# Designing a minibinder for putative F-box/LRR-repeat protein 23

The target is putative F-box/LRR-repeat protein 23 from malvids.

Target sequence, possibly a single domain: MIISDEGLSEAASKLPFLEELEISICPISKHAVETIGRSCPLLRSFKFNLQRCKGYVCDDEAVAIAQTMPELRHLQLLGNGLTNEGLQAILDGCHHLEYLDLRQCFSVRLVGNLERRCVERMKNLRHPCDPPHDYEFSAEDLDFWFYPSD

Starting binder sequence: NEEEEEGEGDIVYPLIRFKPRTKKGERVTLVFKPKLNRKSKKYKKKLSAFVRRAFRTAEEVQNQ

A model of the two together, with the target as the first chain:
């Protein structure tokens, strides 16, 4: 399921100073992720959470994040299909990253040198097998700005 | 061996959250969480429209 890049590109271009964005249970394409990153160069916090089945493998979004969001300090990728290669790309491209949440990233094996690199750089690291927390995108942000469905 | 009707099935609540600043410098949290049916023939169109409206609303708040 892919959201139209033209509509997203136009809208995102009017938010060049956006610093924080969460997109959850909203499957956007790698091209949409690239467009967000290019349009919002000051993005410091990005949460992109999906409900993915085990066995899904895809580094496309991780690479897009690594290439277009160099100022990130906080990244949450709950349920992402990235591999160790995608994670390596993120670490190489996002030099200021200090919070990394990889819960339910079933294709990441956070061991050895890669684990050491993450632990040494991150102030907060959630491992792929850590229990999920739901309160970060729970009701606390829903009070007065909830956009109703039709 | 019968399939569910389009009006039943996988209800999802996609979420987009922004924290823009108004012109007065106040940081505001915007949360958009529509109710969508992922099996609807209109799901892709509705999801796309939702994303566009969420970003447009964030711009409008930023300009307040």
């Amino acid at each position: 399921m892919i959201i139209s890049d033209e509509g997203l590109s136009e809208a995102a271009s009017k938010l060049p100073f956006l610093e924080e964005l969460e997109i959850s249970i909203c499957p956007i394409s790698k091209h949409a992720v690239e467009t967000i990153g290019r349009s919002c160069p000051l993005l410091r916090s990005f949460k992109f959470n999906l409900q993915r089945c085990k066995g899904y493998v895809c580094d496309d979004e991780a690479v897009a994040i690594a290439q277009t969001m160099p100022e990130l300090r906080h990244l949450q990728l709950l349920g992402n299909g990235l591999t160790n290669e995608g994670l390596q790309a993120i670490l190489d491209g996002c030099h200021h990253l200090e919070y990394l949440d990889l819960r339910q990233c079933f294709s990441v094996r956070l061991v050895g040198n890669l684990e050491r690199r993450c632990v040494e750089r991150m102030k907060n690291l959630r491992h792929p097998c850590d229990p999920p927390h739901d309160y970060e995108f729970s009701a606390e942000d829903l009070d007065f700005w909830f956009y109703p469905s039709d | 061996n019968e399939e569910e009707e389009e009006g039943e099935g996988d209800i999802v609540y996609p979420l987009i959250r922004f924290k823009p600043r108004t012109k007065k410098g106040e940081r505001v949290t915007l949360v958009f969480k529509p109710k969508l049916n992922r099996k609807s023939k209109k799901y892709k169109k509705k999801l796309s429209a939702f994303v566009r409206r969420a970003f447009r609303t964030a711009e409008e708040v930023q300009n307040q």

All structures and outcomes here come from computational prediction, not laboratory measurement.

## The helix and the loop before the first strand

Problem 1. Arg52, in the binder's helix, grazes target Gly7. Does p.Arg52Asn improve predicted binding, or is it a liability?

Solution. Neither; it's neutral, so the starting design remains the parent, the best design so far. Asn52 only brushes target Ser4, Gly7 and Leu8, probably too lightly to matter.

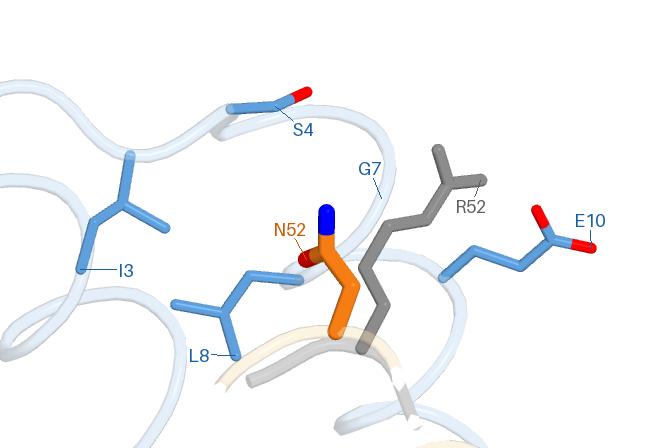
The p.Arg52Asn swap near target Ser4, Gly7 and Leu8, with the old side chain gray, the new one orange and target residues blue. Throughout, dashed lines are the polar contacts of just the one model drawn; a bond that most other predictions lack is treated as absent in the text.

Problem 2. The binder's helical Lys44 rests against target Met1. Can p.Lys44Val out-bind the parent in the prediction?

Solution. No, it ties and is not kept. Val44 has no lasting target contact, which suggests that this touch on Met1 is dispensable.

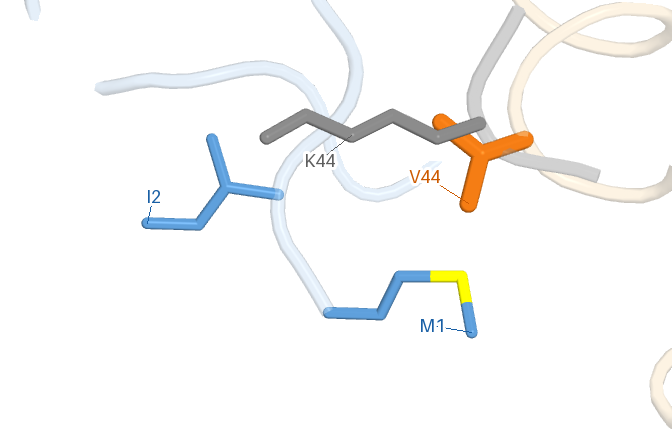
The p.Lys44Val swap beside target Met1 and Ile2.

Problem 3. Binder Phe55, on the helix, nestles among target Leu8, Ala11, Ala12, Leu15 and Leu21. Is p.Phe55Leu predicted to bind more tightly or more loosely than the parent?

Solution. Far more loosely, so Phe55 stays. Leu55 reaches only target Leu8 and Ala11. A flat ring may fit this hydrophobic patch better than a branched chain.

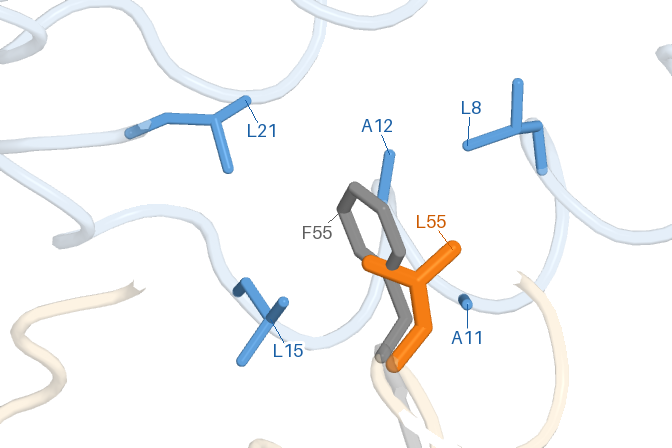
The p.Phe55Leu swap among target Leu8, Ala11, Leu15 and Leu21.

Problem 4. Pro14, in a binder loop, lies against target Cys26. Does p.Pro14Phe help or hurt modelled binding?

Solution. It hurts greatly and is dropped. The variant cannot be placed reliably on the target, so contacts offer no explanation. The loop may need proline's rigidity or lack room for phenylalanine.

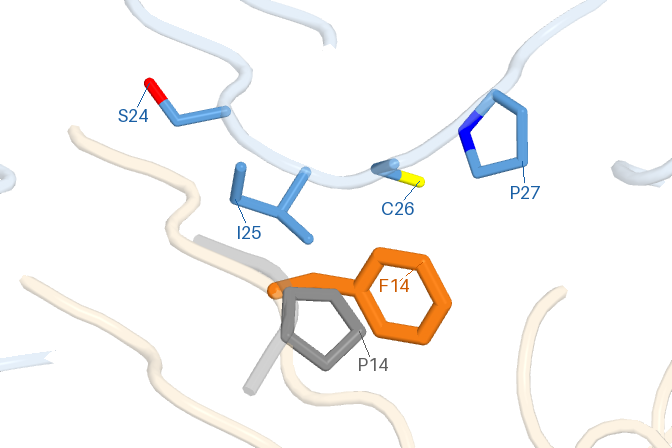
The p.Pro14Phe swap near target Ile25 and Cys26.

## The helix face and its surroundings

Problem 5. Binder loop residue Pro34 has no stable target contact, while helical Glu59 meets target Lys14. Can p.Pro34Ala/p.Glu59Val beat the parent's predicted affinity?

Solution. Yes, it can, and both swaps carry forward. The binder shifts, Ala34 meets target Phe146, and Val59 covers target Ala11, Lys14 and Leu15. Valine plausibly suits that largely nonpolar surface, but this trial cannot divide the credit.

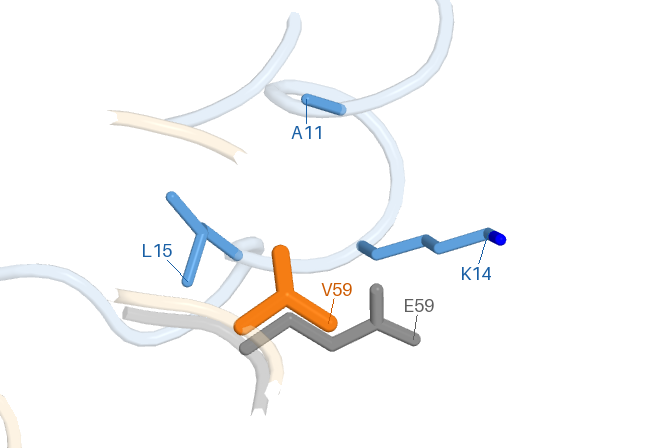
The p.Glu59Val swap beside target Ala11, Lys14 and Leu15.

Problem 6. Lys46, on the binder's helix, touches target Pro148 and forms a salt bridge with target Asp150. Is p.Lys46Arg a tighter or a looser binder in the model?

Solution. Neither, and the parent stands. Arg46 keeps the proline contact but loses the bridge, which may be worth little or be offset by new packing elsewhere.

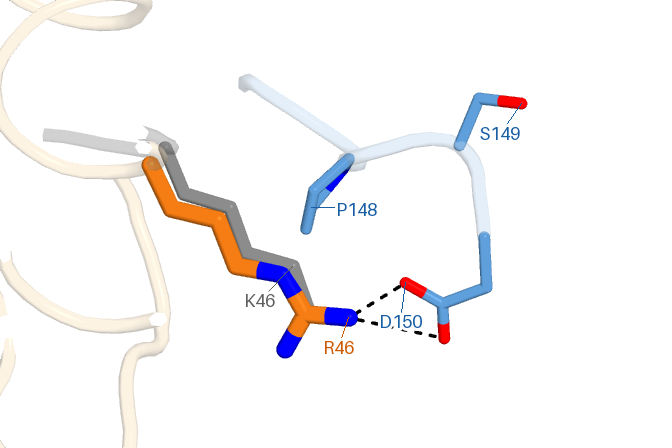
The p.Lys46Arg swap near target Pro148 and Asp150.

Problem 7. On the binder's helix, Val51 skims target Ile3, Leu8 and Cys26, and Arg53 leans on target Phe146. Does p.Val51Ala/p.Arg53Ser improve computed binding, or is it a liability?

Solution. It improves it, giving a new parent. Ala51 keeps the same light contacts, and Ser53 has no steady partner. Smaller side chains may let the binder resettle: its Lys19 gains a backbone hydrogen bond with target Glu19, and its Pro20 reaches target Leu18. Neither swap is tested alone.

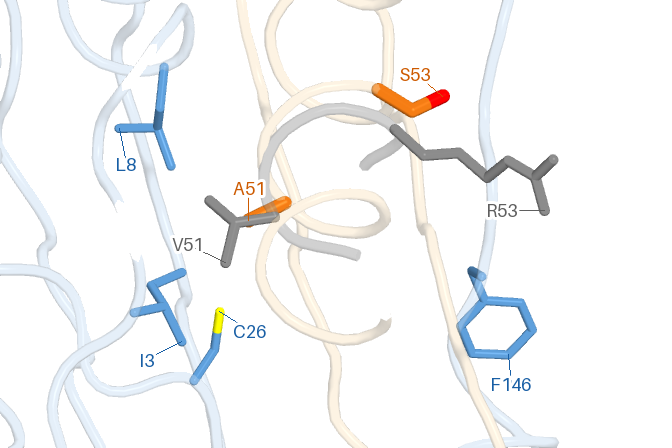
The p.Val51Ala/p.Arg53Ser swaps with target Ile3, Leu8, Cys26 and Phe146.

Problem 8. The binder's helical Ser48 hydrogen-bonds to the backbone of target Ser4, and its Arg52 now rests on target Gly7. Is p.Ser48Ala/p.Arg52Leu expected to out-bind the parent?

Solution. No, it falls short and is discarded. Leu52 still meets target Gly7, but Ala48 lacks the hydroxyl for the hydrogen bond. The binder moves, and its Lys19 and Arg21 lose backbone bonds to target Glu19 and Phe17. Any of these losses could contribute.

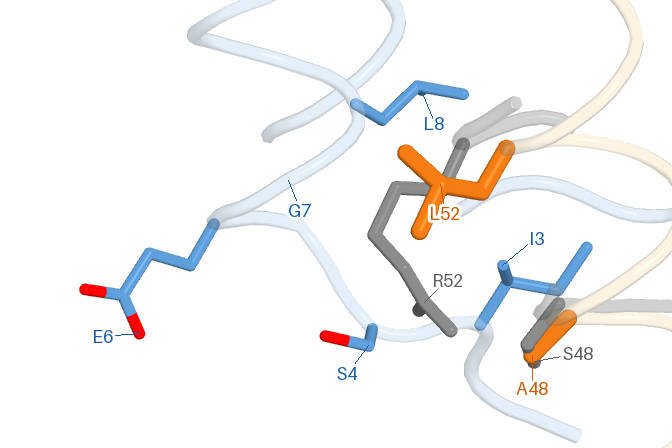
The p.Ser48Ala/p.Arg52Leu swaps near target Ser4 and Gly7.

## The strands and the far end of the helix

Problem 9. Arg17, on the binder's first strand, holds target Glu22 by a backbone hydrogen bond and a salt bridge. Val31, on its second, grazes target Tyr147. Is predicted binding tighter or looser with p.Arg17Glu/p.Val31Leu?

Solution. Neither, so the parent is retained. Glu17 now faces a like charge but keeps the backbone bond, and Leu31 contacts target Leu142. Backbone pairing may matter more than charge here, or the swaps may cancel.

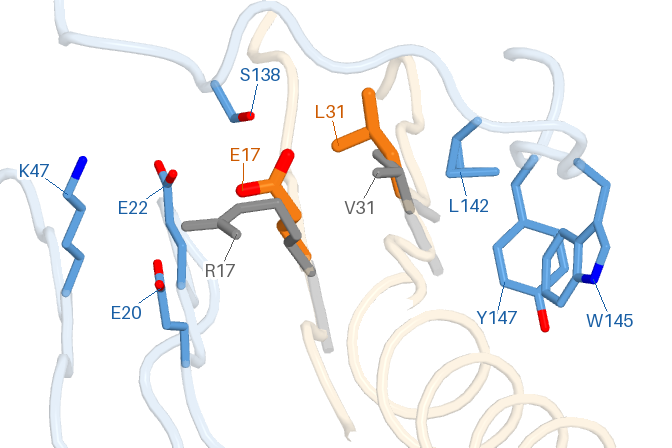
The p.Arg17Glu/p.Val31Leu swaps with target Glu22, Leu142 and Tyr147.

Problem 10. The binder's helical Val59 covers target Ala11, Lys14 and Leu15. Does p.Val59Glu benefit modelled binding, or is it a liability?

Solution. It's a large liability, and Val59 stays. Glu59 retains only target Lys14, and the backbone bonds of binder Lys19 and Arg21 to target Glu19 and Phe17 disappear. This trial isolates position 59, where nonpolar packing seems worth more than a negative charge near lysine.

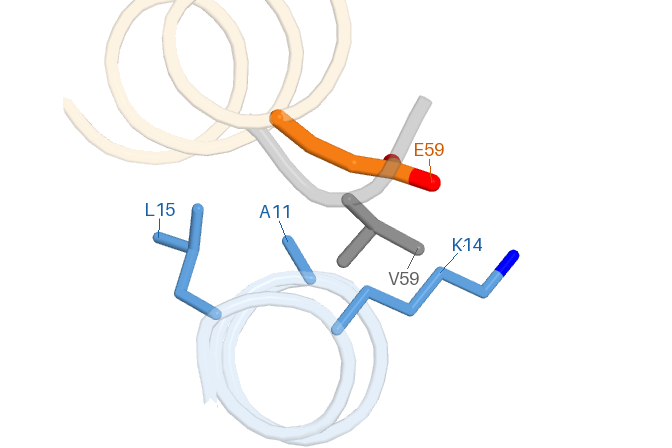
The p.Val59Glu swap beside target Ala11, Lys14 and Leu15.

Problem 11. The binder's first-strand Pro20 touches target Leu18, and its Phe55 now contacts target Leu8, Ala12, Leu15, Leu21, Ile23 and Ile36. Can p.Pro20Leu/p.Phe55His out-bind the parent in the model?

Solution. No, it ties and is set aside. Leu20 still meets target Leu18, while His55 keeps only target Leu8, so the contacts do not explain the tie. Histidine's flat ring may be tolerated, or Leu20 may compensate.

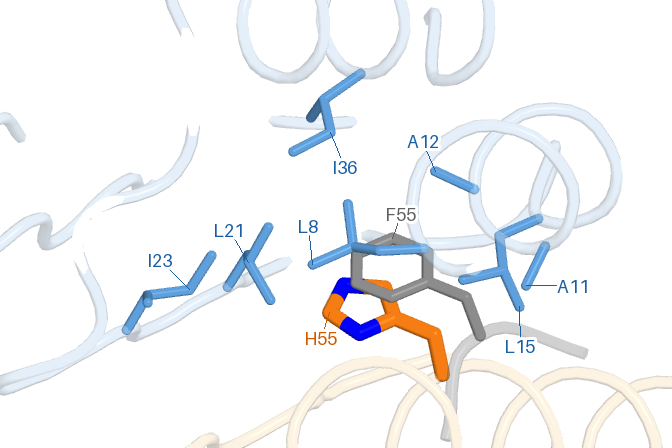
The p.Phe55His swap among target Leu8, Leu15, Leu21 and Ile23.

Problem 12. The binder's second-strand Arg27 forms a salt bridge with target Glu19, and its helical Ala51 brushes target Ile3, Leu8 and Cys26. Does p.Arg27Glu/p.Ala51Val tighten or loosen predicted binding?

Solution. It loosens it, and neither swap is kept. Glu27 sits near the like-charged target Glu20, Val51 presses on target Ile3, and the shifted binder loses first-strand backbone bonds. Repulsion, added bulk or both could be responsible.

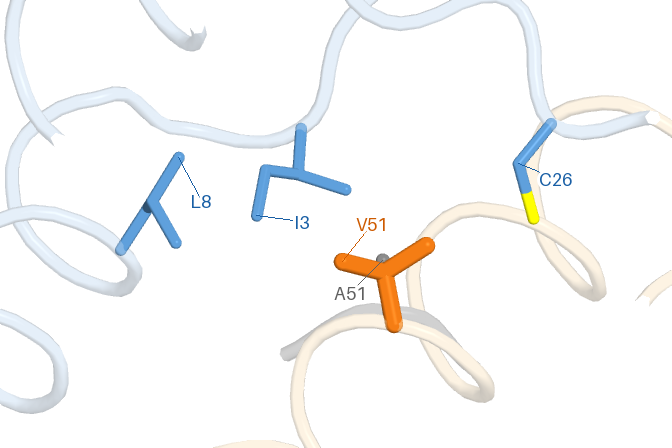
The p.Ala51Val swap near target Ile3, Leu8 and Cys26.

Problem 13. The binder's second-strand Lys33 skims target Asp143. Its helical Gln62 hydrogen-bonds to the backbone of target Lys14 and Phe17 and touches target Leu15 and Phe17. Does p.Lys33Val/p.Gln62Tyr help or hinder computed binding?

Solution. Neither; the parent stays. Tyr62 keeps only the packing against target Phe17, while Val33 gains a backbone bond to target Phe146 and contact with target Tyr147. Gains and losses may balance.

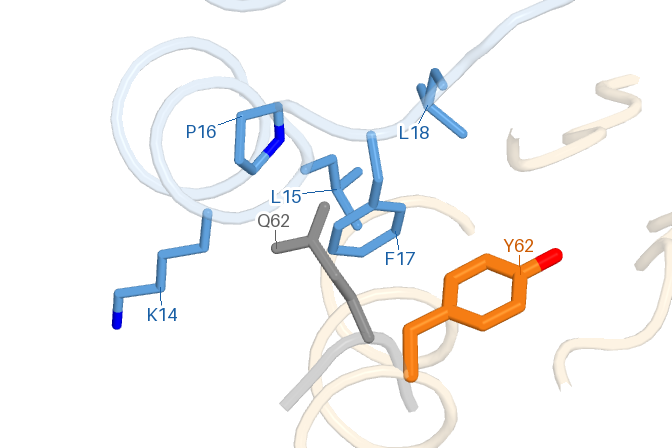
The p.Gln62Tyr swap beside target Lys14, Leu15 and Phe17.

Problem 14. Binder Arg17 pairs with target Glu22, and binder Gln62 bonds to the backbone of target Lys14 and Phe17. Can p.Arg17Asn/p.Gln62Arg surpass the parent's predicted affinity?

Solution. No, it falls far short and is dropped. Asn17 keeps only its backbone bond, and Arg62 only its packing against target Phe17. Similar losses are tolerated in trials 9 and 13, so the cause may be their combination or the accompanying shift, which parts binder Phe55 from target Leu15.

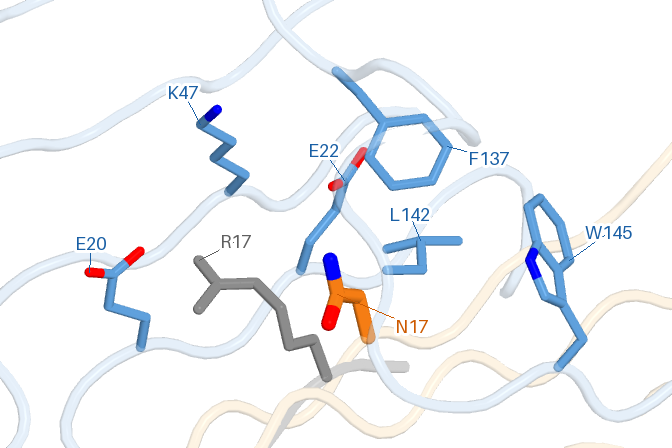
The p.Arg17Asn swap near target Glu20 and Glu22.

## Side chains facing the target's N-terminal region

Problem 15. The binder's second-strand Val31 grazes target Tyr147, and its helical Leu47 sits against target Ile3 and Cys26. Is p.Val31Ala/p.Leu47Phe modelled as a tighter or a looser binder?

Solution. Much looser, so the parent stands. Ala31 gains a backbone bond to target Phe144, and Phe47 adds target Pro27 and Ile28. Yet the binder shifts, and its Lys19 loses the bond to target Glu19. The larger ring may displace the binder, though neither swap is isolated.

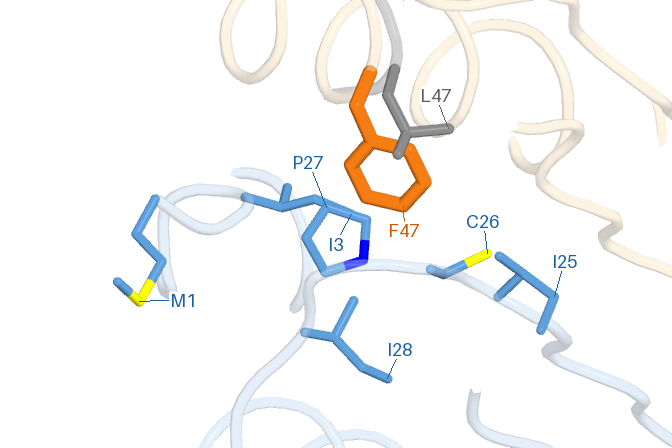
The p.Leu47Phe swap among target Ile3, Cys26, Pro27 and Ile28.

Problem 16. Binder Leu47 spans target Ile3 and Cys26. Does p.Leu47Val improve predicted binding, or is it a liability?

Solution. It's a liability, and Leu47 stays. Val47 reaches only target Cys26, and the binder again shifts and sheds first-strand backbone bonds. Leucine's length seems to suit this gap.

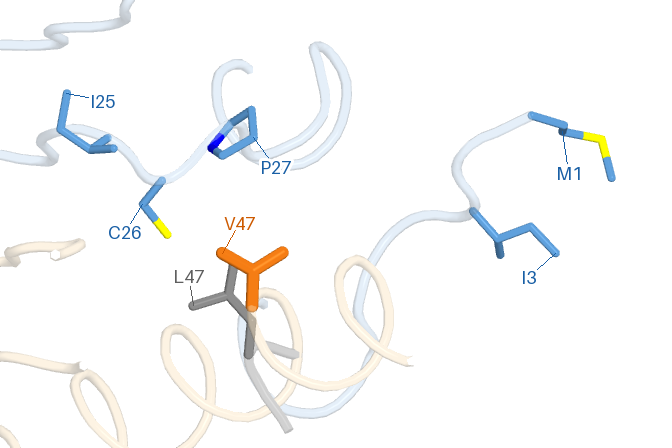
The p.Leu47Val swap near target Ile3 and Cys26.

Problem 17. The binder's first-strand Phe18 contacts target Leu15, Leu18 and Leu21, sharing a hydrophobic patch with its helical Phe55. Can p.Phe18Leu/p.Phe55Tyr out-bind the parent in the prediction?

Solution. No, it falls far behind and is discarded. In the shifted complex, binder Leu18 misses target Leu15, and Tyr55 gains target Ala11 but loses target Leu21, Ile23 and Ile36. The smaller side chain, a hydroxyl in oily surroundings, or both may spoil the fit.

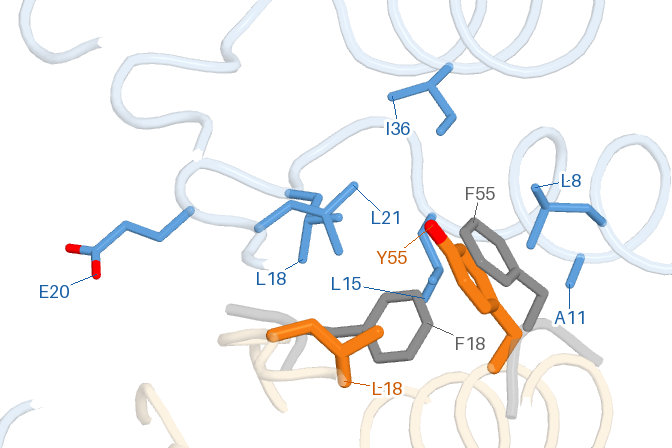
The p.Phe18Leu/p.Phe55Tyr swaps among target Leu8, Leu15, Leu18 and Leu21.

Problem 18. Pro20, on the binder's first strand, rests on target Leu18. Is p.Pro20Met expected to be a tighter or a looser binder than the parent?

Solution. Tighter, and it becomes the parent. Met20 meets the same leucine, so the contacts explain little. Its flexible side chain may fit more snugly, or removing proline may relax the strand.

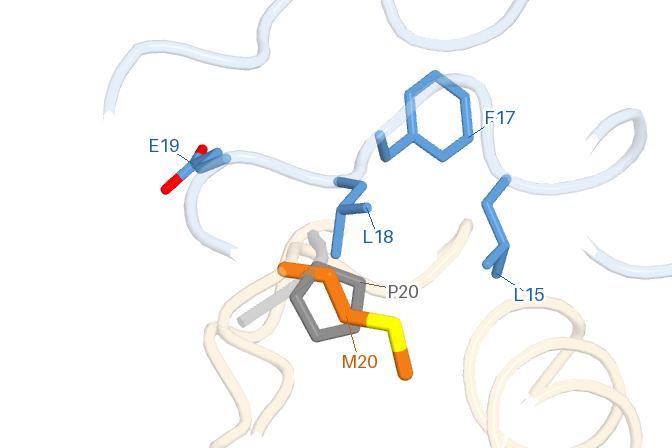
The p.Pro20Met swap beside target Phe17, Leu18 and Glu19.

Problem 19. The binder's helical Lys44 now touches target Met1 and Ile3. Does p.Lys44Arg help or hurt modelled binding?

Solution. Neither; it's neutral and is not kept. Arg44 holds both contacts and adds a hydrogen bond to the backbone of target Ile2. As with valine earlier, the side chain here appears to matter little.

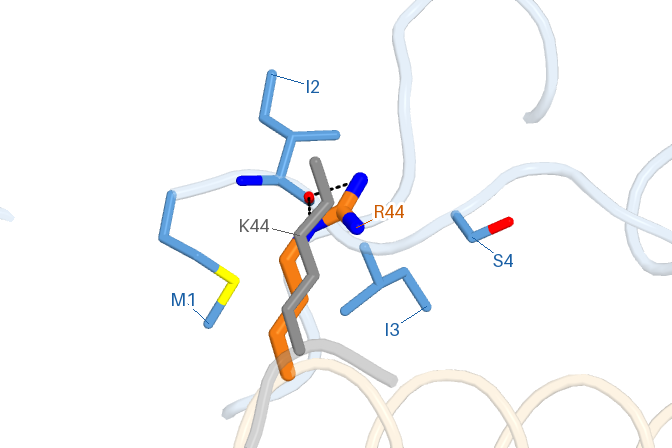
The p.Lys44Arg swap near target Met1, Ile2 and Ile3.

## The whole interface

The best design, from trial 18, carries p.Pro20Met/p.Pro34Ala/p.Val51Ala/p.Arg53Ser/p.Glu59Val. It is predicted to bind far better than the start, with a confidently modelled interface.

Final binder sequence: NEEEEEGEGDIVYPLIRFKMRTKKGERVTLVFKAKLNRKSKKYKKKLSAFARSAFRTAVEVQNQ

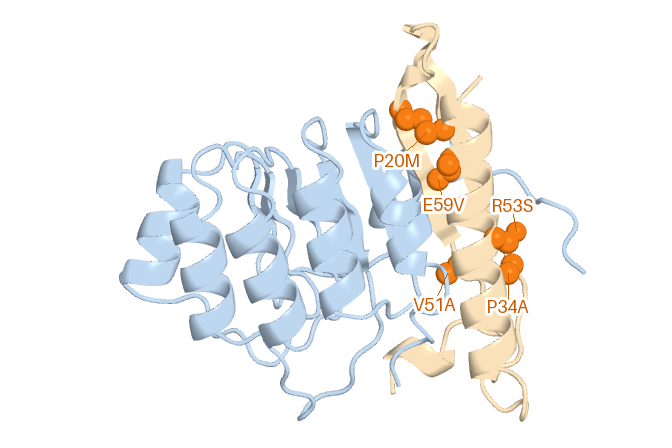
The final complex, with the target pale blue, the binder pale orange and side chains that differ from the start as orange spheres.

The predictions favor nonpolar cover for the target's patch around Leu8, Leu15, Leu18 and Leu21, supplied by binder Phe18, Met20, Phe55 and Val59. Single swaps support the last three, as well as Leu47 against target Ile3 and Cys26. Small residues at binder positions 51 and 53 are supported only as a pair.

They also favor backbone pairing between the binder's first strand and the target from Phe17 to Ser24, part of which is lost in many variants with weaker predicted binding. Binder Arg27, Ser48 and Gln62 add polar contacts whose individual worth is untested, while positions 44 and 46 tolerate the swaps tried.

On the binder, the predictions argue against Phe14, Val47, Leu55 and Glu59, and against gaining peripheral contacts at the cost of the strand pairing.